Target, a DUF2277 domain-containing protein: MCRNIKKLRDPERAPTDDEIALAALQFVRKVSGYQKPSRANQAAFDAAVVEISTATRRLFDQLPLPPANPPDSQPA

Starting nanobody binder, numbered sequentially: QLQLVESGGGLVQAGGSMRLSCAASGTVIILRMGWHRQAPGKQRELVAKISIGRTEYDDSVKGRFTISRDNTKNTVYLQMNSLKVEDTAVYYCAATTLLDLKKEYWGQGTQVTVSS

A model of the two together, with the target as the first chain:
């Protein structure tokens, strides 16, 4: 499993739903301490992934395309 | 595997309202859920779709139908207002999951009949 969440902002295209959901899954795993939640916590875990994915999509819908810069972090 | 079960269909008078529900069973992350319909003798067509952060509606239902989802119950709803005879169809729930991104899962369908 990748230790860092992949940067998804790209001048060529918007991220796919899959890419956003996988990033959200990494975030929820890291902050919750669950690699795989218990059955009792599965619904809450999965809902959090979808909700964070939703917020992330809204962010990208509001951001302009980035300039053609190196892939490391950069100002908008 | 994912199973989808629709409910809430039936007979309604034109101008009336109806709410469809689709419950997904299974412990999977569902990225997209939506409703399609098929009238007699016609091809199945998209009615409404909800993905992460986005909704989409067929033009014929905009302003009358509202799709929503409850992620904690893995359930999608279709609120149908101002129903027309032309809305008569079998309504099918569809969903796509994170782990099987190219496979679309379908429910059995529920009949909606709008009488004049």
């Amino acid at each position: 499993m990748c230790r860092n969440i992949k940067k998804l902002r790209d001048p060529e295209r918007a991220p796919t739903d899959d890419e956003i959901a996988l990033a959200a899954l990494q975030f929820v795993r890291k902050v919750s301490g669950y690699q795989k939640p218990s059955r009792a916590n599965q619904a809450a875990f999965d809902a959090a992934v979808v909700e964070i994915s939703t917020a992330t999509r809204r962010l990208f819908d509001q951001l302009p395309l980035p300039p053609a810069n190196p892939p490391d972090s950069q100002p908008a | 595997q994912l199973q989808l079960v629709e409910s809430g269909g039936g007979l309604v008078q034109a101008g009336g309202s109806m709410r469809l529900s689709c419950a997904a069973s299974g412990t999977v992350i569902i990225l997209r859920m939506g409703w399609h319909r098929q009238a007699p003798g016609k091809q199945r067509e998209l009615v409404a779709k909800i993905s992460i952060g986005r909704t989409e509606y067929d033009d014929s239902v905009k302003g009358r139908f509202t799709i929503s989802r409850d992620n904690t119950k893995n359930t999608v709803y279709l609120q149908m207002n101002s129903l027309k005879v032309e809305d008569t169809a079998v309504y099918y729930c569809a969903a796509t999951t994170l782990l099987d991104l190219k496979k679309e899962y379908w429910g059995q369908g529920t009949q909606v009949t709008v009488s004049s």

All structures, and every judgment of whether an edit helped or hurt binding, were computed rather than measured.

## Trial 1

For I29->F, I52->E, L98->T and L101->Y together, the predicted binding verdict was unfavorable. Binder I29 had rested against target D46 and V49, and binder I52 against target D17, I20 and S53. Glutamate might be repelled by D17, but the variant could not be placed reliably and no edit was isolated. The starting design stayed.

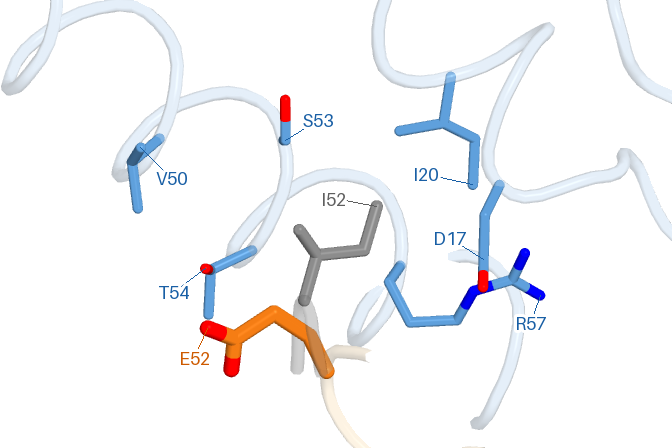
I52->E beside target D17, I20 and S53, with the old side chain gray, the new one orange and target residues blue. Each close-up shows one of several predicted models, with close polar atoms joined by dashes; only those that persist from model to model count as bonds in the text.

## Trial 2

Variant I29->P, assessed against the target, showed a predicted loss in affinity and was dropped. Proline shortened the side chain facing target D46 and V49 and restricted the CDR1 backbone, but without a dependable model of the complex the cause remained open.

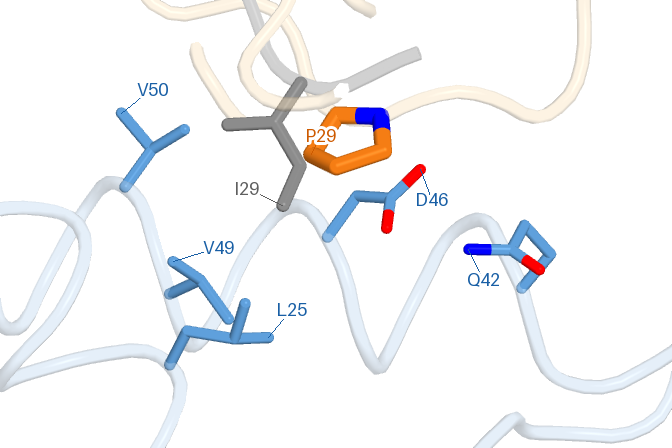
I29->P near target D46, V49 and V50.

## Trial 3

Within the binder, L101->R increased predicted affinity and was kept. This CDR3 leucine had lain against target D18 without complementing its negative charge. Arginine preserved the contact and added a salt bridge, which probably outweighed the loss of packing between binder L31 and target A21.

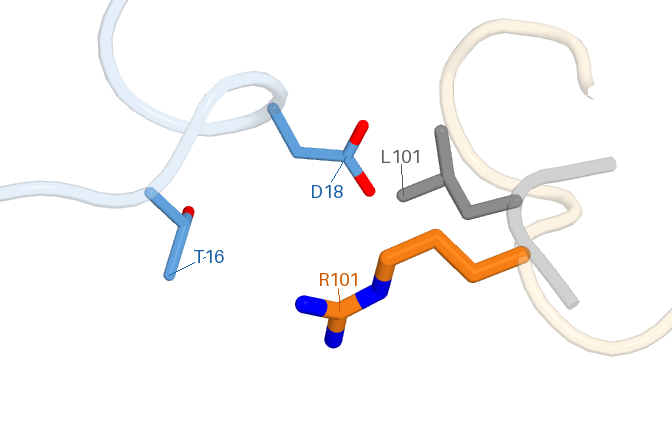
L101->R beside target T16 and D18.

## Trial 4

Against the best design so far, V28->I, G53->A, R54->M and L99->Y were predicted to give a poorer binder and were discarded. No reliable binding geometry emerged. Methionine could not reproduce the salt bridge from binder R54 to target D61, although any of the four edits could have contributed.

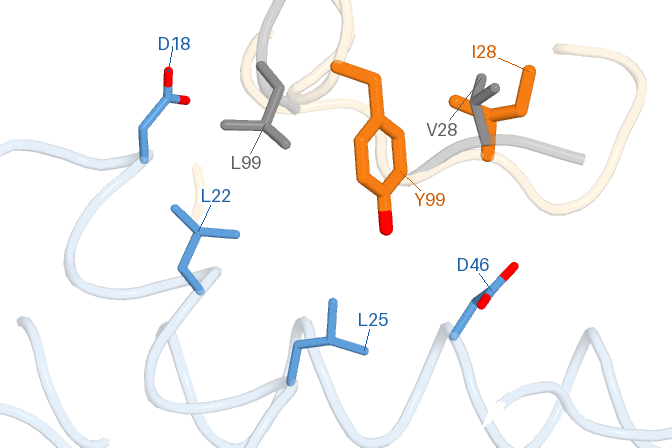
L99->Y and V28->I laid onto the earlier design's pose, near target D18, L22, L25 and D46.

## Trial 5

Benchmarked against the best design so far, I52->L ranked higher for predicted binding and was carried forward. This CDR2 residue still met target D17 and S53 but exchanged target I20 for R57. Binder L31 regained target A21, and binder L99 gained packing and a backbone hydrogen bond with target D18.

Meanwhile, binder R32 lost its salt bridge to target D17, and binder R101 its packing against target D18. Moving the side chain's branch point outward apparently let the loops settle more favorably overall.

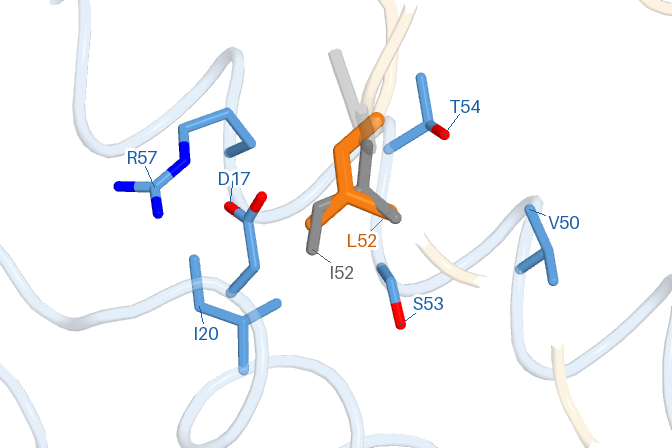
I52->L among target D17, I20, S53 and R57.

## Trial 6

In silico, the affinity of the I30->L, L52->I, L98->V and L99->W variant declined sharply, and it was rejected. Binder L98 and L99 had both contacted target D18 and L22, whereas the variant had no trustworthy placement. Undoing the previous gain probably hurt, and resizing both CDR3 leucines may have added to the loss.

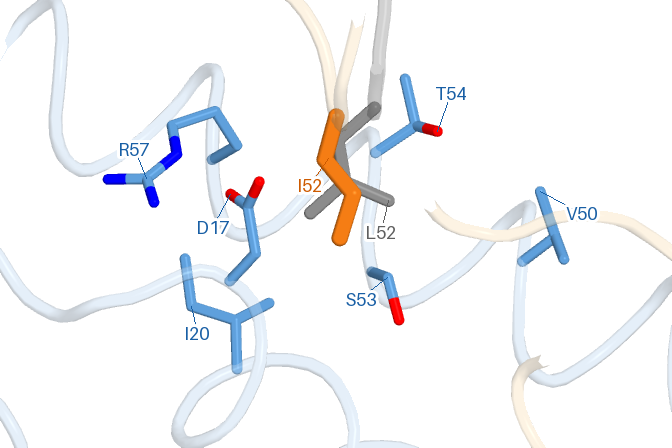
L52->I among target D17, I20, S53 and R57.

## Trial 7

For I29->P, now made in the design carrying L52 and R101, the computed verdict was strongly unfavorable. The complex again could not be modelled with confidence, leaving the loss unexplained. Binder I29 was retained against target D46 and V49.

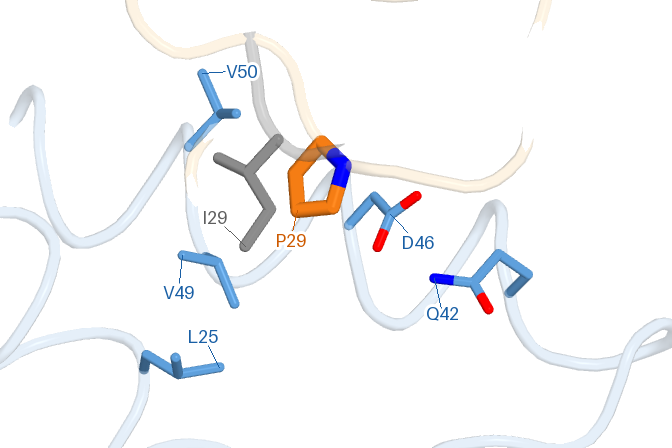
I29->P near target Q42, D46 and V49.

## Trial 8

The V28->S and I30->V variant showed a predicted gain in affinity, and both edits were kept. Binder V28 had only grazed target D46, and serine made no lasting contact. Binder position 30 brushed target V50 before and after. A new salt bridge from binder R32 to target D18 suggested an indirect benefit through CDR1, attributable to neither edit alone.

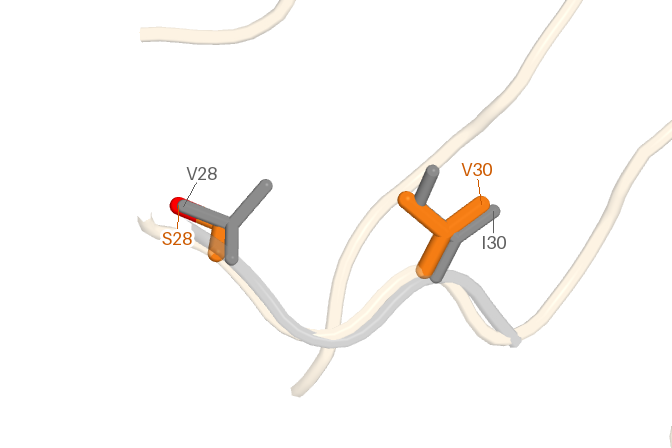
I30->V and V28->S, with no target residue close enough to be drawn.

## Trial 9

Within the binder, I29->V, L31->F, L52->S and L99->H greatly decreased predicted affinity and were not adopted. Binder L52 had reached target D17, I20, S53 and R57, while binder L31 lay against target D18 and A21. Serine may have underfilled the first site and phenylalanine crowded the second, but no reliable structure supported either explanation.

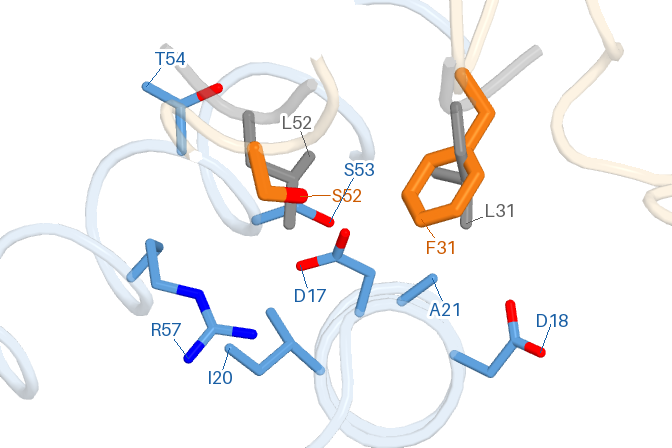
L52->S and L31->F near target D17, D18, I20, A21 and S53.

## Trial 10

Against the best design so far, R32->N, S51->D, L52->I and R54->L were predicted to give a far poorer binder and were dropped. The bound arrangement was uncertain. The edits removed arginines that had paired with target D18 and D61, and put a negative charge where binder S51 had hydrogen-bonded to target D17, plausibly spoiling the match to this acidic surface.

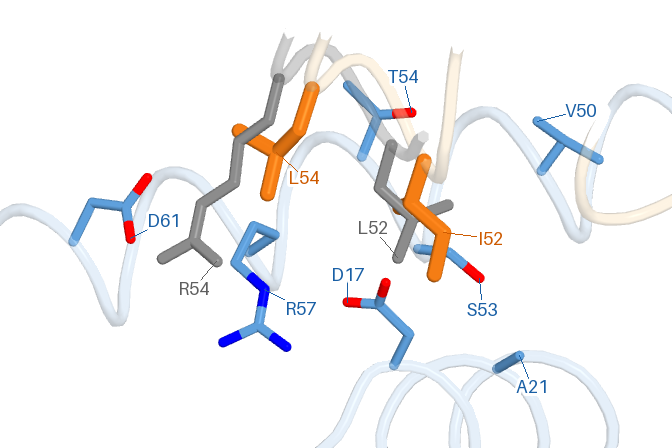
L52->I and R54->L near target D17, S53, R57 and D61.

## Trial 11

Compared with the best design so far, L52->F with R54->E ranked far lower for predicted binding and was rejected. Phenylalanine left target I20 and R57 for A21, V50 and T54, adding a backbone hydrogen bond to the last. Binder L31 lost target A21.

Glutamate turned a like-charge pairing with target R57 into a salt bridge, but gave up the bridge to target D61 and sat near the negative charges of both D61 and D17. That repulsion may have dominated, though the edits were not separated.

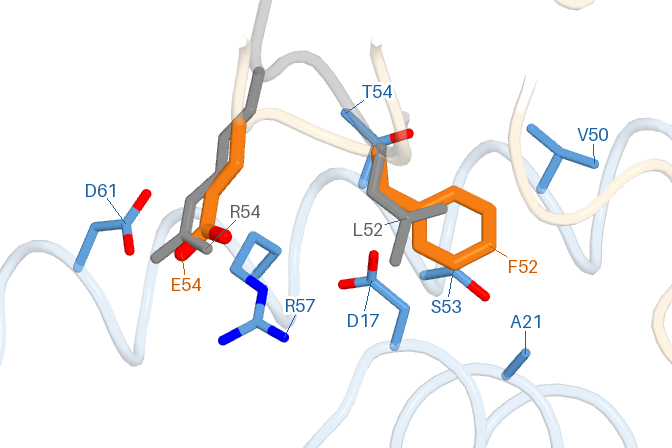
L52->F and R54->E near target D17, T54, R57 and D61.

## Trial 12

In silico, affinity with I29->V, L52->F, T97->S and L99->F fell steeply, and none was kept. Binder V29 still met target D46 and V49, and binder F52 added target A21, V50 and T54 to leucine's contacts. However, binder position 99 shifted from target D18 and L22 to L25, and binder L31 and L98 also lost target D18. The bulky rings may have disturbed the neighboring loops.

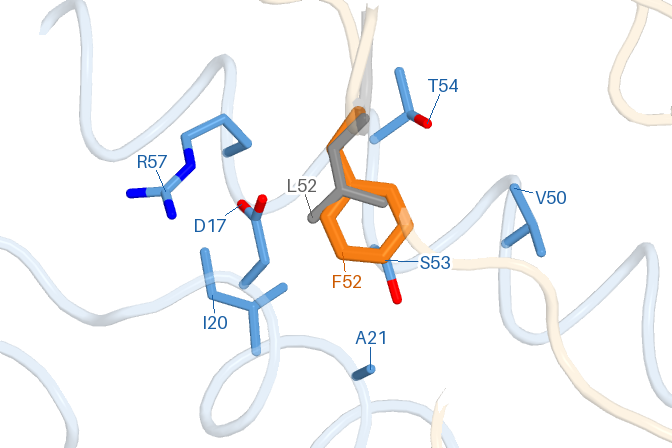
L52->F among target D17, I20, A21, V50 and T54.

## Trial 13

For I29->P, L31->V, D100->N and E104->T, the predicted verdict was favorable, and all four were carried forward. Proline kept isoleucine's contacts with target D46 and V49, while valine only skimmed target D17, D18 and A21. Binder T27 gained a backbone hydrogen bond to target Q42. Binder L98 traded target D18 for L25, binder R101 regained packing against D18, and binder L99 lost target L22.

Binder positions 100 and 104 made no stable contact, but removing their negative charges may have suited the acidic site. Since proline alone had lost twice, its effect probably depended on the accompanying edits or on the binder's earlier S28 and V30.

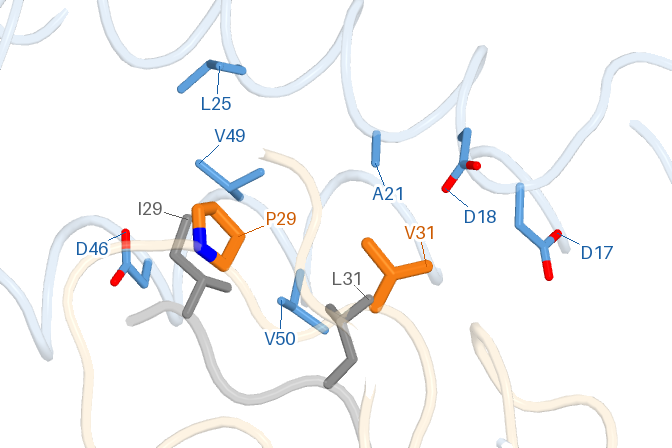
I29->P and L31->V near target D18, A21, D46 and V49.

## Trial 14

Variant T96->I showed a computed loss in affinity and was discarded. Neither side chain at this CDR3 position consistently touched the target, yet the salt bridge from binder R32 to target D18 disappeared. Threonine may have helped to position that arginine indirectly.

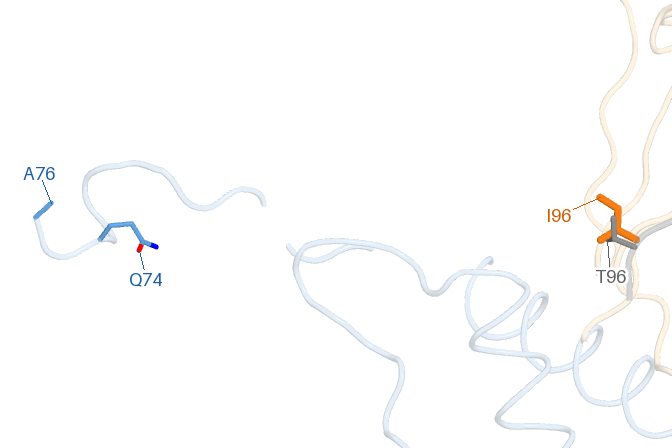
T96->I with target Q74 and A76.

## Trial 15

Within the binder, P29->K, S51->D, L52->N and R101->Y greatly reduced predicted affinity and were not retained. No convincing complex was obtained. Possible causes included losing the salt bridge from binder R101 to target D18, placing aspartate beside target D17 and making binder position 52 polar.

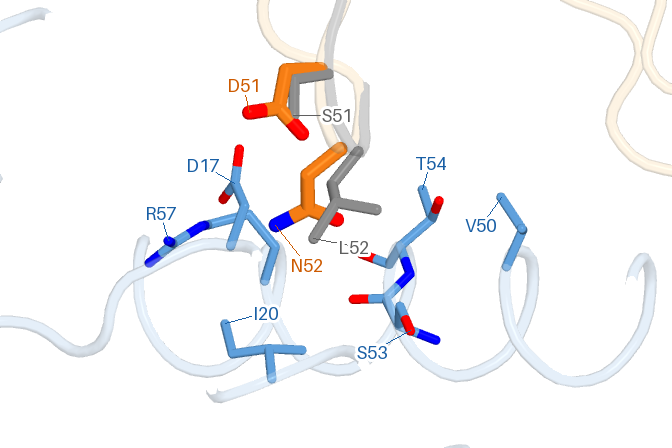
L52->N and S51->D laid onto the earlier design's pose, near target D17, I20, S53 and R57.

## Trial 16

Against the best design so far, K49->H and R54->S were predicted to leave a much poorer binder and were dropped. Binder position 49 had no persistent contact in either form. Serine lost arginine's packing against target R57 and its salt bridge to target D61, and binder R32 lost its bridge to target D18. These contacts pointed to R54->S without excluding K49->H.

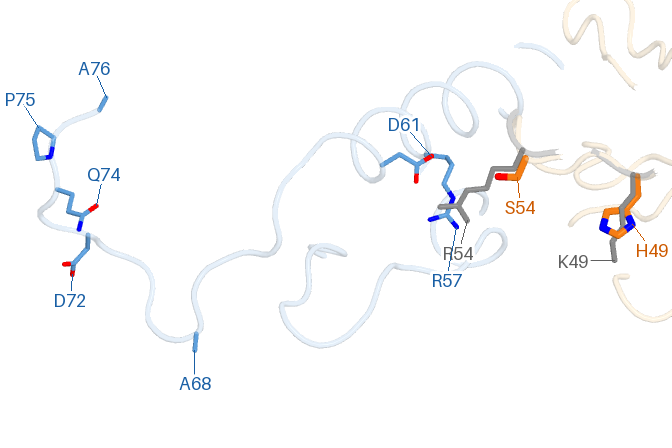
R54->S and K49->H with target residues including R57 and D61.

## Trial 17

Benchmarked against the best design so far, R54->K ranked lower for predicted binding, so arginine stayed. Lysine kept the salt bridge to target D61 and avoided the like charge of target R57, but no longer lay against that residue. Positive charge alone therefore seemed insufficient, perhaps because arginine's flat guanidinium group can stack on another arginine.

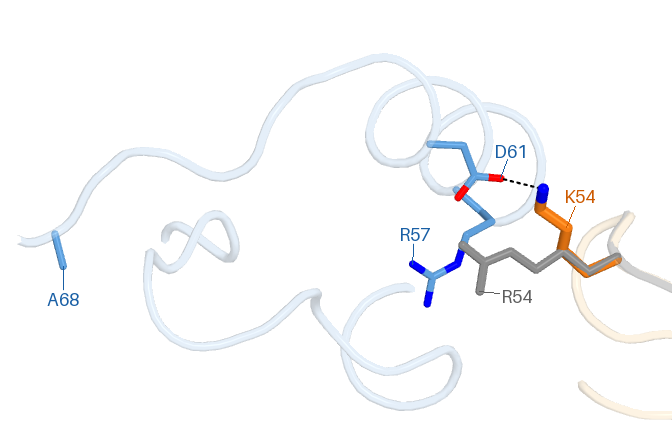
R54->K near target R57, D61 and A68.

## The final design and the target's preferences

The best design overall came from trial 13 and ranked far above the start for predicted binding. It carried V28->S, I29->P, I30->V, L31->V, I52->L, D100->N, L101->R and E104->T.

Final sequence: QLQLVESGGGLVQAGGSMRLSCAASGTSPVVRMGWHRQAPGKQRELVAKISLGRTEYDDSVKGRFTISRDNTKNTVYLQMNSLKVEDTAVYYCAATTLLNRKKTYWGQGTQVTVSS

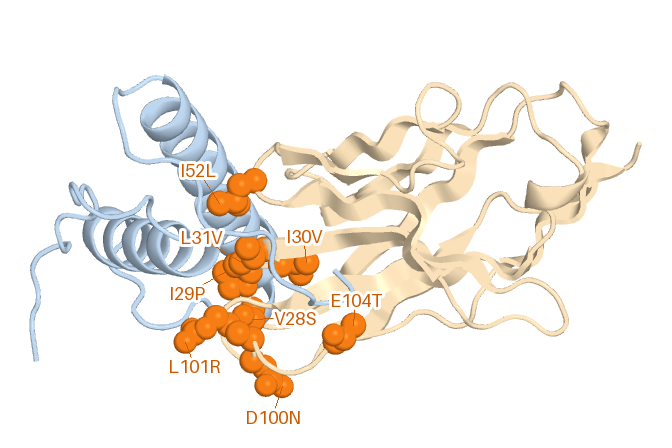
The final complex, with the target pale blue, the binder pale orange and side chains that differ from the start as orange spheres.

The predictions favored arginines facing the target's acidic residues: binder R32 and R101 at target D18, and binder R54 at target D61, where lysine did less well. Neutral binder S51 supplied a hydrogen bond to target D17.

They also favored moderately sized nonpolar side chains against the target's helices: binder L52 at target D17, I20, S53 and R57, and binder L98 at target A21, L22 and L25. Binder T27 met target Q42, and framework N71 met target V50 and E51. Binder P29 suited target D46 and V49 only alongside other edits.

The predictions disfavored isoleucine at binder positions 52 and 96. On the weaker evidence of combined edits, they also argued against acidic residues at binder positions 51 and 54, polar or aromatic residues at 52, and aromatic rings at 99.